The target is an acyl carrier protein from Kroppenstedtia.

Target sequence: MTKEKVKQMFIDCFELSMTKDELKDDVALFGPNSPFGLDSMDILKFITIIKDEFQINLGSIRTDTFSTVNQITQTIEEHQGAPAQNS

Starting nanobody, numbered sequentially along its chain: EVQLVESGGGLVQAGGSLGLSCSASGLISSFLGVGWYRQAPGKQREFVARIYNNGYLTYADTVKGRFTISRDNAKNTVYLQMNSLKPEDTAVYYCSSLSRGEPDYWGQGTLVTVSS

In silico complex, binder last:
Amino acid sequence: MTKEKVKQMFIDCFELSMTKDELKDDVALFGPNSPFGLDSMDILKFITIIKDEFQINLGSIRTDTFSTVNQITQTIEEHQGAPAQNS
Amino acid sequence: EVQLVESGGGLVQAGGSLGLSCSASGLISSFLGVGWYRQAPGKQREFVARIYNNGYLTYADTVKGRFTISRDNAKNTVYLQMNSLKPEDTAVYYCSSLSRGEPDYWGQGTLVTVSS
């Protein structure tokens, strides 16, 4: 599942001592409200990792829309397998 | 060196309440938060609740509404208030650090037995 993979990649990338089941879908992963102490520069690192893993070009990413597991998963799925997702 | 020590476990009747404490020493700059886990006999350890340094709280669905996690910064202590206890809550409860770039730290555990 894309969501579960995104969670595990986040945990691994930032070396967090938690399991993916403990990571909530709607928690702020980055920025001033993040409980993980990760800022907008950390978003750029994670975008690179996501691009490499999913083999997609995420284009220009707005940091305010790439901040939760739900938002990231939605962005990946829109690029990967849904040529008719423009609705 | 970081140490976590749980206390407050014991025997309690179903429907009752019990408060657990987790005292931390030698922390704080490396921790992002403190969580509670539990392990019942013959089962895998499961997440219960976490409080992050910035105040964000998370709970497992099985305890939401019955358990409350809180922190006393002056005492470096995290609390788990458990209300409406059920026999299914019987387990050894552990507190643990959430860390970044370091192994997490675990307490020794405290046994909670909920009798019917």

Nothing here has been measured: every structure and every effect on binding is a computed prediction.

The binder's Tyr52, in CDR2, rests against the target's Pro35 and Phe36. If you need a binder at least as good as the starting one, does p.Tyr52Phe clear that bar? No, it is predicted to fall far short. The model finds no reliable way to place it on the target. Only a hydroxyl has been removed, and the contacts do not explain why that should cost so much.

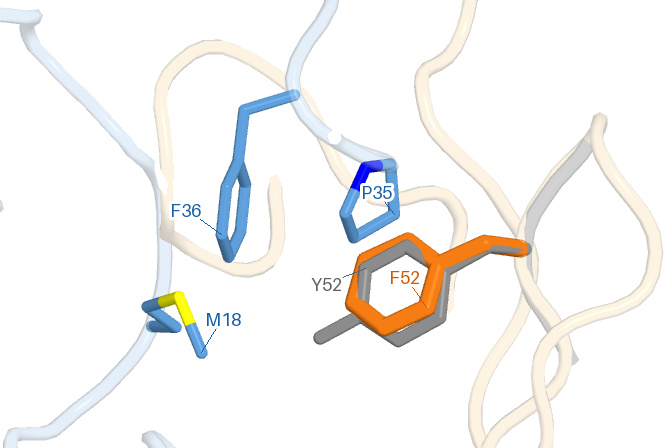
Close-up of p.Tyr52Phe laid onto the earlier pose near the target's Met18, Pro35 and Phe36, with the old side chain gray, the new one orange and target residues blue. Here and below, any dashes link polar atoms that lie close in one sampled model; the text follows the consensus of the predictions, so the two can differ.

In CDR3, the binder's Leu98 lies against the target's Ser17 and Met18. Is p.Leu98Arg harmful or helpful to the complex? Very harmful, by prediction, so the starting design remains the running best. No convincing binding arrangement emerges. Arginine probably suffers from bringing a charge, which needs water or a partner, into a spot beside a greasy methionine.

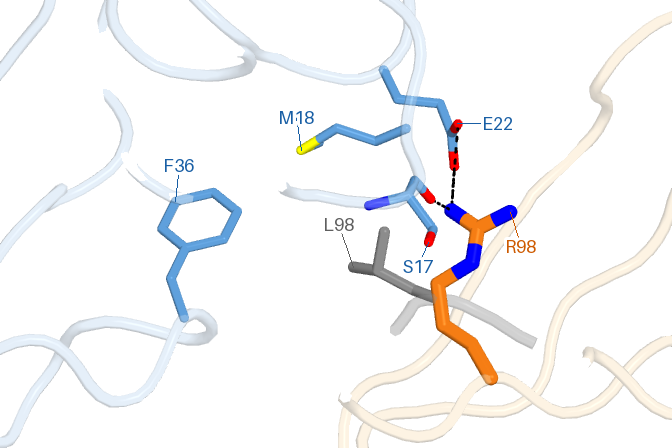
The p.Leu98Arg site with the target's Ser17, Met18, Glu22 and Phe36.

The binder's Tyr56, in CDR2, touches the target's Val27 and Pro35. Would you expect p.Tyr56Leu to help engage the target? No, it should hinder engagement severely. The modelled placement becomes uncertain. Leucine is hydrophobic, but it may be a poor substitute for a flat aromatic face, which suits the ring of a proline.

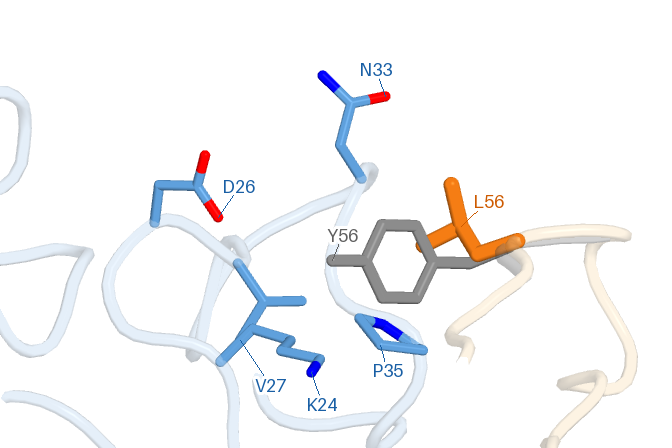
The p.Tyr56Leu mutation laid onto the earlier pose near the target's Val27 and Pro35.

Return to the binder's Leu98 and its contact with the target's Ser17 and Met18. With p.Leu98Tyr, is binding tightened or loosened? Greatly loosened, by the look of the prediction. The complex has no dependable geometry. One possibility is that tyrosine's polar tip finds neither room nor a hydrogen-bond partner here.

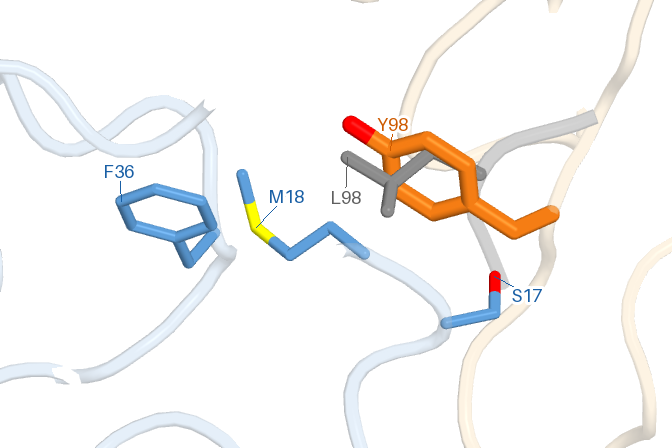
The p.Leu98Tyr mutation laid onto the earlier pose beside the target's Ser17, Met18 and Phe36.

Next along CDR3, the binder's Ser99 uses its backbone to hydrogen-bond with the target's Ser17. Does p.Ser99Arg at least equal the running best? No, it is computed to be far worse. The model cannot settle on a docking position. Arginine has the same backbone atoms, so its long, charged side chain presumably disturbs the close approach those bonds require.

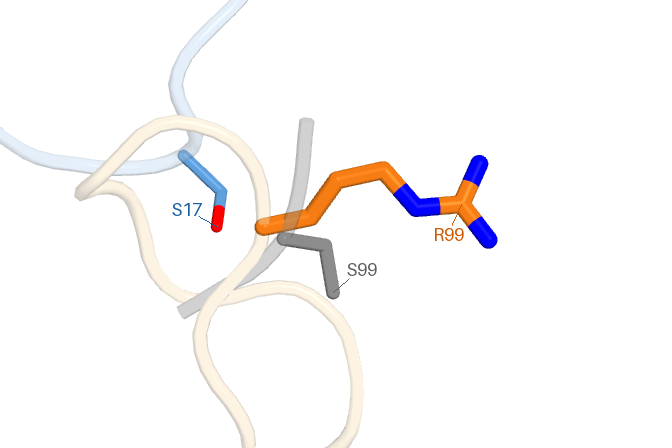
The p.Ser99Arg mutation laid onto the earlier pose next to the target's Ser17.

The binder's Leu32, in CDR1, leans on the target's Phe36. Does p.Leu32Trp harm the complex or help it? It is predicted to do great harm. No trustworthy fit is found. Tryptophan offers more nonpolar surface, but its rigid double ring may be too large for the space leucine occupies.

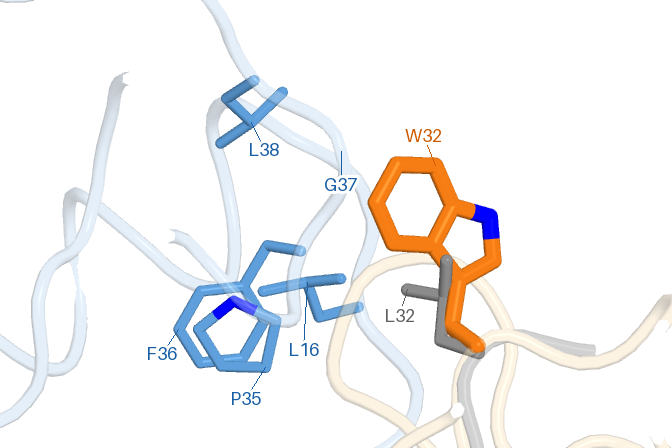
The p.Leu32Trp mutation laid onto the earlier pose among the target's Leu16, Pro35, Phe36 and Leu38.

The binder's Leu98 still meets the target's Ser17 and Met18. Should p.Leu98Gln improve engagement? No, it is expected to be a major hindrance. The way the two proteins meet is left in doubt. Glutamine is uncharged and close to leucine in size, which suggests that polarity itself is unwelcome here.

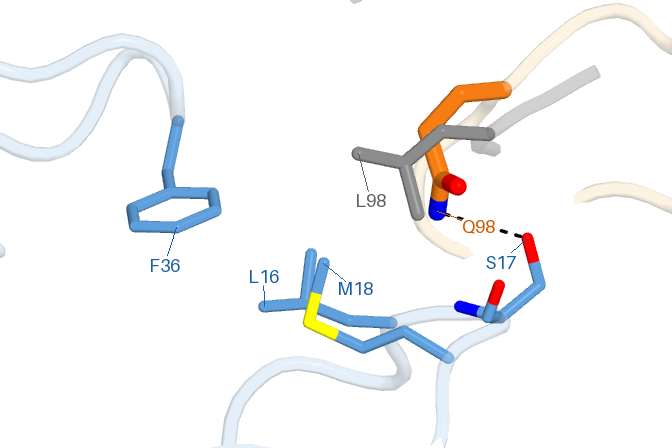
The p.Leu98Gln site with the target's Leu16, Ser17, Met18 and Phe36.

In CDR3, the binder's Arg100 lies along the target's Phe14, Leu16 and Leu38 and hydrogen-bonds to the backbone of Phe14. Does p.Arg100Gly tighten or loosen binding? It loosens it sharply, in the model. No well-defined complex results. Glycine gives up the whole side chain, including the carbon stretch that can cover hydrophobic residues, and it may also make the loop floppier.

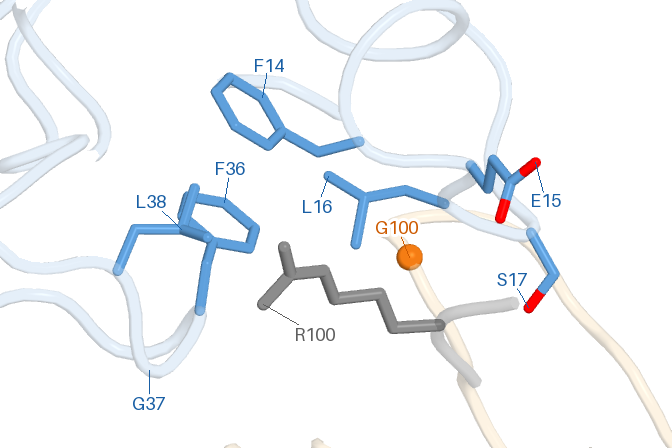
The p.Arg100Gly mutation laid onto the earlier pose near the target's Phe14, Leu16 and Leu38.

The binder's Arg50, in CDR2, forms a salt bridge with the target's Glu22. Can p.Arg50Lys meet the standard of the running best? No, the prediction puts it far below. Its position on the target cannot be pinned down. Lysine keeps the positive charge, so the reach and shape of arginine's flat guanidinium group, well suited to a carboxylate, probably matter too.

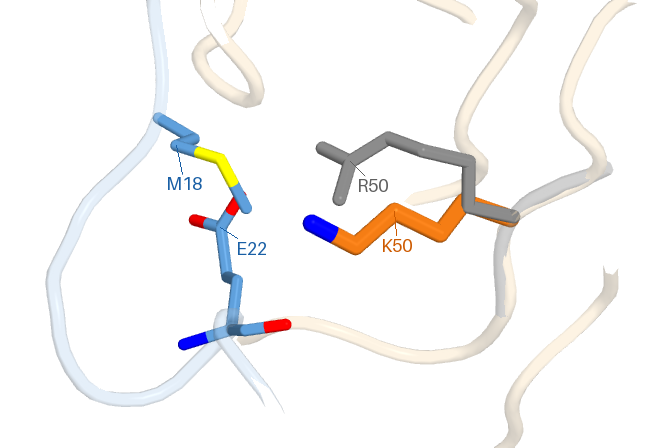
The p.Arg50Lys mutation laid onto the earlier pose by the target's Met18 and Glu22.

Consider again the binder's Leu98, set against the target's Ser17 and Met18. Is p.Leu98Phe harmful or helpful? Helpful, the model predicts, and this design becomes the running best. Phe98 keeps leucine's contacts and also reaches the target's Leu16 and Phe36. A larger, wholly nonpolar side chain seems to fill this hydrophobic patch better. Since tyrosine fares so badly, the hydroxyl looks like its problem, rather than the ring.

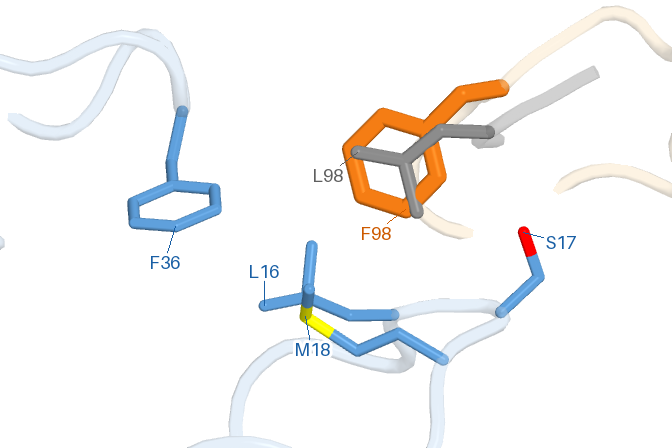
The p.Leu98Phe site with the target's Leu16, Ser17, Met18 and Phe36.

With Phe98 carried forward, the binder's Ser99 only grazes the target's Glu15, Leu16 and Ser17. Would you expect p.Ser99Asp to aid engagement? No, it should impede it badly. The model offers no credible arrangement of the pair. Aspartate might be repelled by Glu15 or unsettle the binder's loop. Either sign of charge has now fared poorly here, though such light contacts do not establish why.

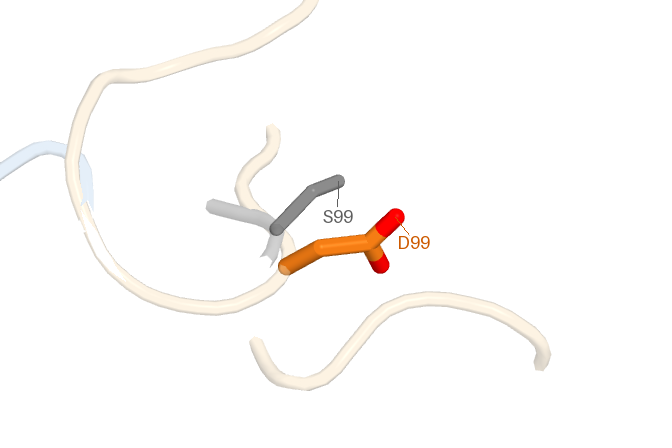
The p.Ser99Asp mutation laid onto the earlier pose, with no target residue close enough to be drawn.

The binder's Tyr56 covers the target's Val27 and Pro35. With p.Tyr56Lys, does the grip tighten or loosen? It is predicted to loosen a great deal. Again the docking is unresolved. A flexible, charged chain serves no better than leucine, which supports the idea that this nonpolar surface prefers a broad ring.

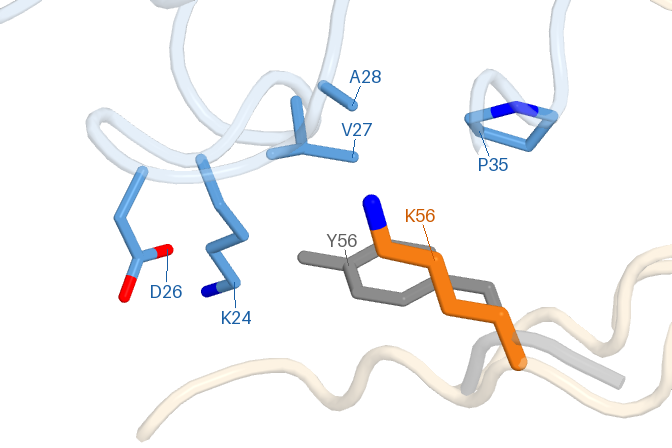
The p.Tyr56Lys mutation laid onto the earlier pose near the target's Lys24, Asp26, Val27 and Pro35.

The binder's Arg50 pairs its charge with the target's Glu22. If the running best is the bar, does p.Arg50Tyr clear it? No, it misses by a wide computed margin. No binding mode stands out as reliable. Tyrosine can donate a hydrogen bond but cannot form a salt bridge. Taken with the lysine result, this suggests that Glu22 needs both arginine's charge and its geometry.

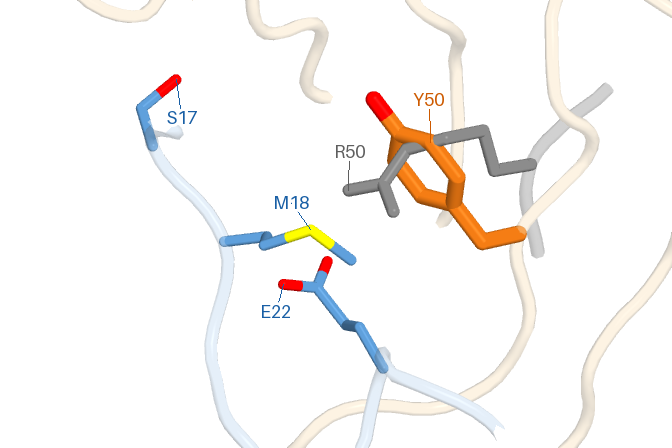
The p.Arg50Tyr site with the target's Ser17, Met18 and Glu22.

At the end of CDR2, the binder's Thr58 sits against the target's Lys24. Is p.Thr58Val a harm or a help? A serious harm, according to the prediction. The model loses confidence in where the binder sits. Valine has nearly the same shape, with a methyl in place of the hydroxyl, so polarity may matter beside the lysine. Thr58 shows no hydrogen bond to the target, however, and the cause stays unclear.

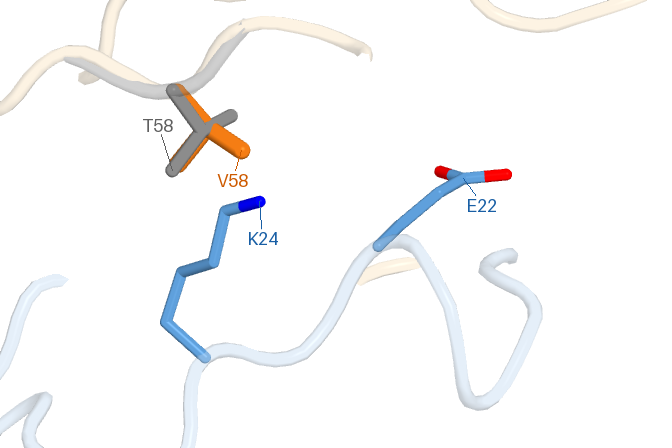
The p.Thr58Val mutation laid onto the earlier pose beside the target's Glu22 and Lys24.

The binder's Asn54, in CDR2, hydrogen-bonds to the backbone of the target's Asn33 and touches Pro35. Is p.Asn54Thr likely to help the binder engage? No, engagement is expected to suffer heavily. The predicted complex is too uncertain to read contacts from. Threonine is polar too, but it is shorter and branches near the backbone, so it may miss the hydrogen bond or strain the turn.

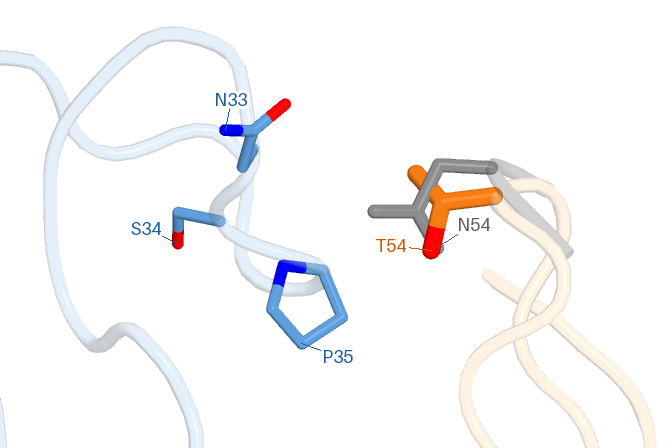
The p.Asn54Thr site with the target's Asn33, Ser34 and Pro35.

In the running best, the binder's Asp104, late in CDR3, hydrogen-bonds to the target's Ser17. With p.Asp104Pro, is binding tightened or loosened? Tightened, by the look of the prediction, and this design becomes the running best. Pro104 nestles against Ser17 without the hydrogen bond. Elsewhere, the binder's Lys64 no longer lies close to the like charge of the target's Lys24. Proline may steady the loop, and the relieved repulsion may contribute, but the two effects cannot be separated.

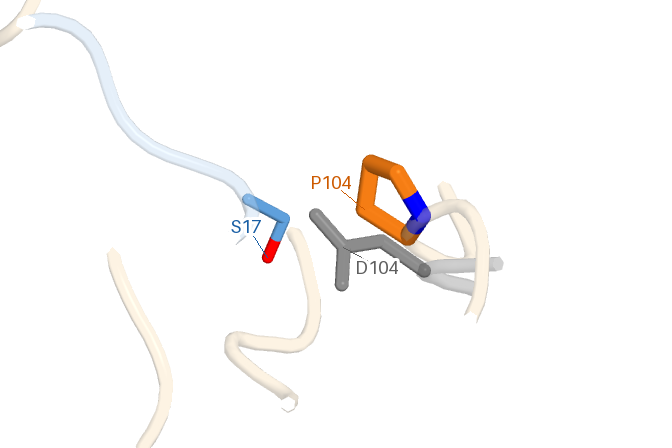
The p.Asp104Pro site with the target's Ser17.

The running best now carries Phe98 and Pro104, with Phe98 touching the target's Leu16, Ser17, Met18 and Phe36. Does p.Phe98Val hold that standard? No, it is predicted to fall plainly short. Val98 merely brushes Ser17 and Met18. The binder's Arg50 gains packing against the target's Glu22, and its Arg100 gains a hydrogen bond to the backbone of the target's Gly37, but these evidently do not compensate. Valine is nonpolar, yet probably too small to fill the patch.

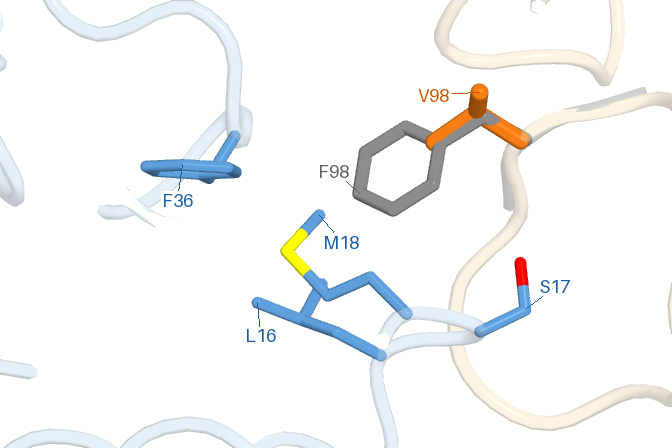
The p.Phe98Val site with the target's Leu16, Ser17, Met18 and Phe36.

In the running best, the backbone of the binder's Ser99 hydrogen-bonds with the target's Ser17. Is p.Ser99Ala harmful or helpful? Neither; it is predicted to be roughly neutral, and the running best keeps its serine. Ala99 makes the same backbone bonds, so the hydroxyl appears dispensable. Alongside arginine and aspartate, this points to a position that prefers a small, uncharged residue.

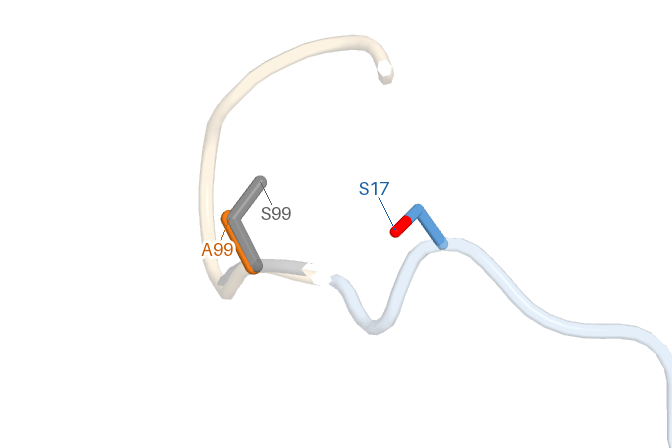
The p.Ser99Ala site with the target's Ser17.

The ring of the binder's Phe98 spans the target's Leu16, Ser17, Met18 and Phe36. Would you expect p.Phe98Tyr to help engagement? No, it should hinder it greatly. Tyr98 still touches Ser17 and Met18 but loses Leu16 and Phe36, and the binder's Pro104 loses its contact with Ser17. The hydroxyl likely keeps the ring from settling into the hydrophobic patch, in agreement with the earlier tyrosine design.

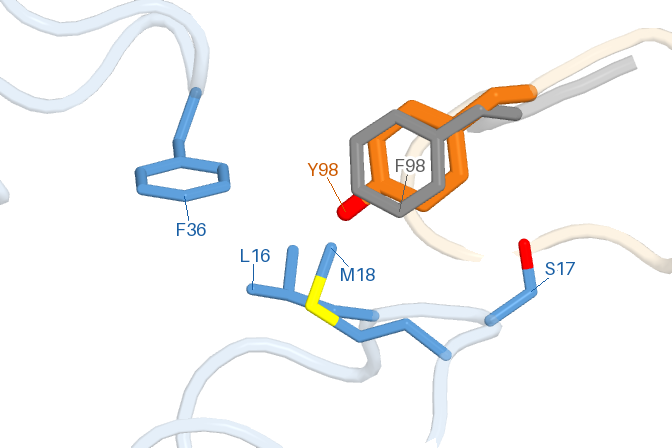
The p.Phe98Tyr site with the target's Leu16, Ser17, Met18 and Phe36.

The best design overall carries p.Leu98Phe and p.Asp104Pro. It is predicted to be far better than the start, although confidence in its modelled interface is only moderate.

Final sequence: EVQLVESGGGLVQAGGSLGLSCSASGLISSFLGVGWYRQAPGKQREFVARIYNNGYLTYADTVKGRFTISRDNAKNTVYLQMNSLKPEDTAVYYCSSFSRGEPPYWGQGTLVTVSS

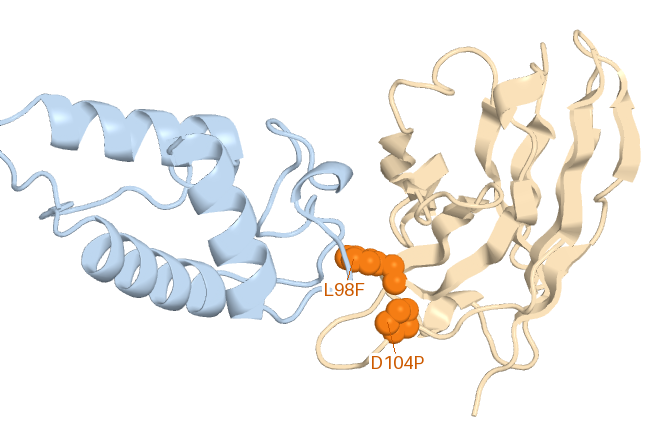
The whole final complex, with the target pale blue, the binder pale orange and the side chains that differ from the start as orange spheres.

What, then, does this target want from a binder? Its site is mostly loop, and the predictions favor a large, wholly nonpolar side chain at binder position 98, where phenylalanine bridges the target's Leu16, Ser17, Met18 and Phe36. Around it, they favor a small, uncharged residue at 99, the long side chain of Arg100 over the target's Leu16 and Leu38, and proline at 104 against Ser17. The backbones of the binder's Ser99 and Gly101 hydrogen-bond to those of the target's Ser17 and Glu15.

Across the rest of the interface, the predictions favor keeping the binder's Arg50 paired with the target's Glu22, which the framework residues Tyr37 and Phe47 also contact. They favor the binder's Tyr52, Asn54 and Tyr56 around the target's Pro35, its Leu32 against Phe36, and its Thr58 beside Lys24. They argue against polar or undersized side chains at binder position 98, charge at 99, tryptophan at 32 and glycine at 100. They also warn against assuming that a similar residue will do in CDR2, where even tyrosine to phenylalanine, arginine to lysine and threonine to valine carry large predicted costs.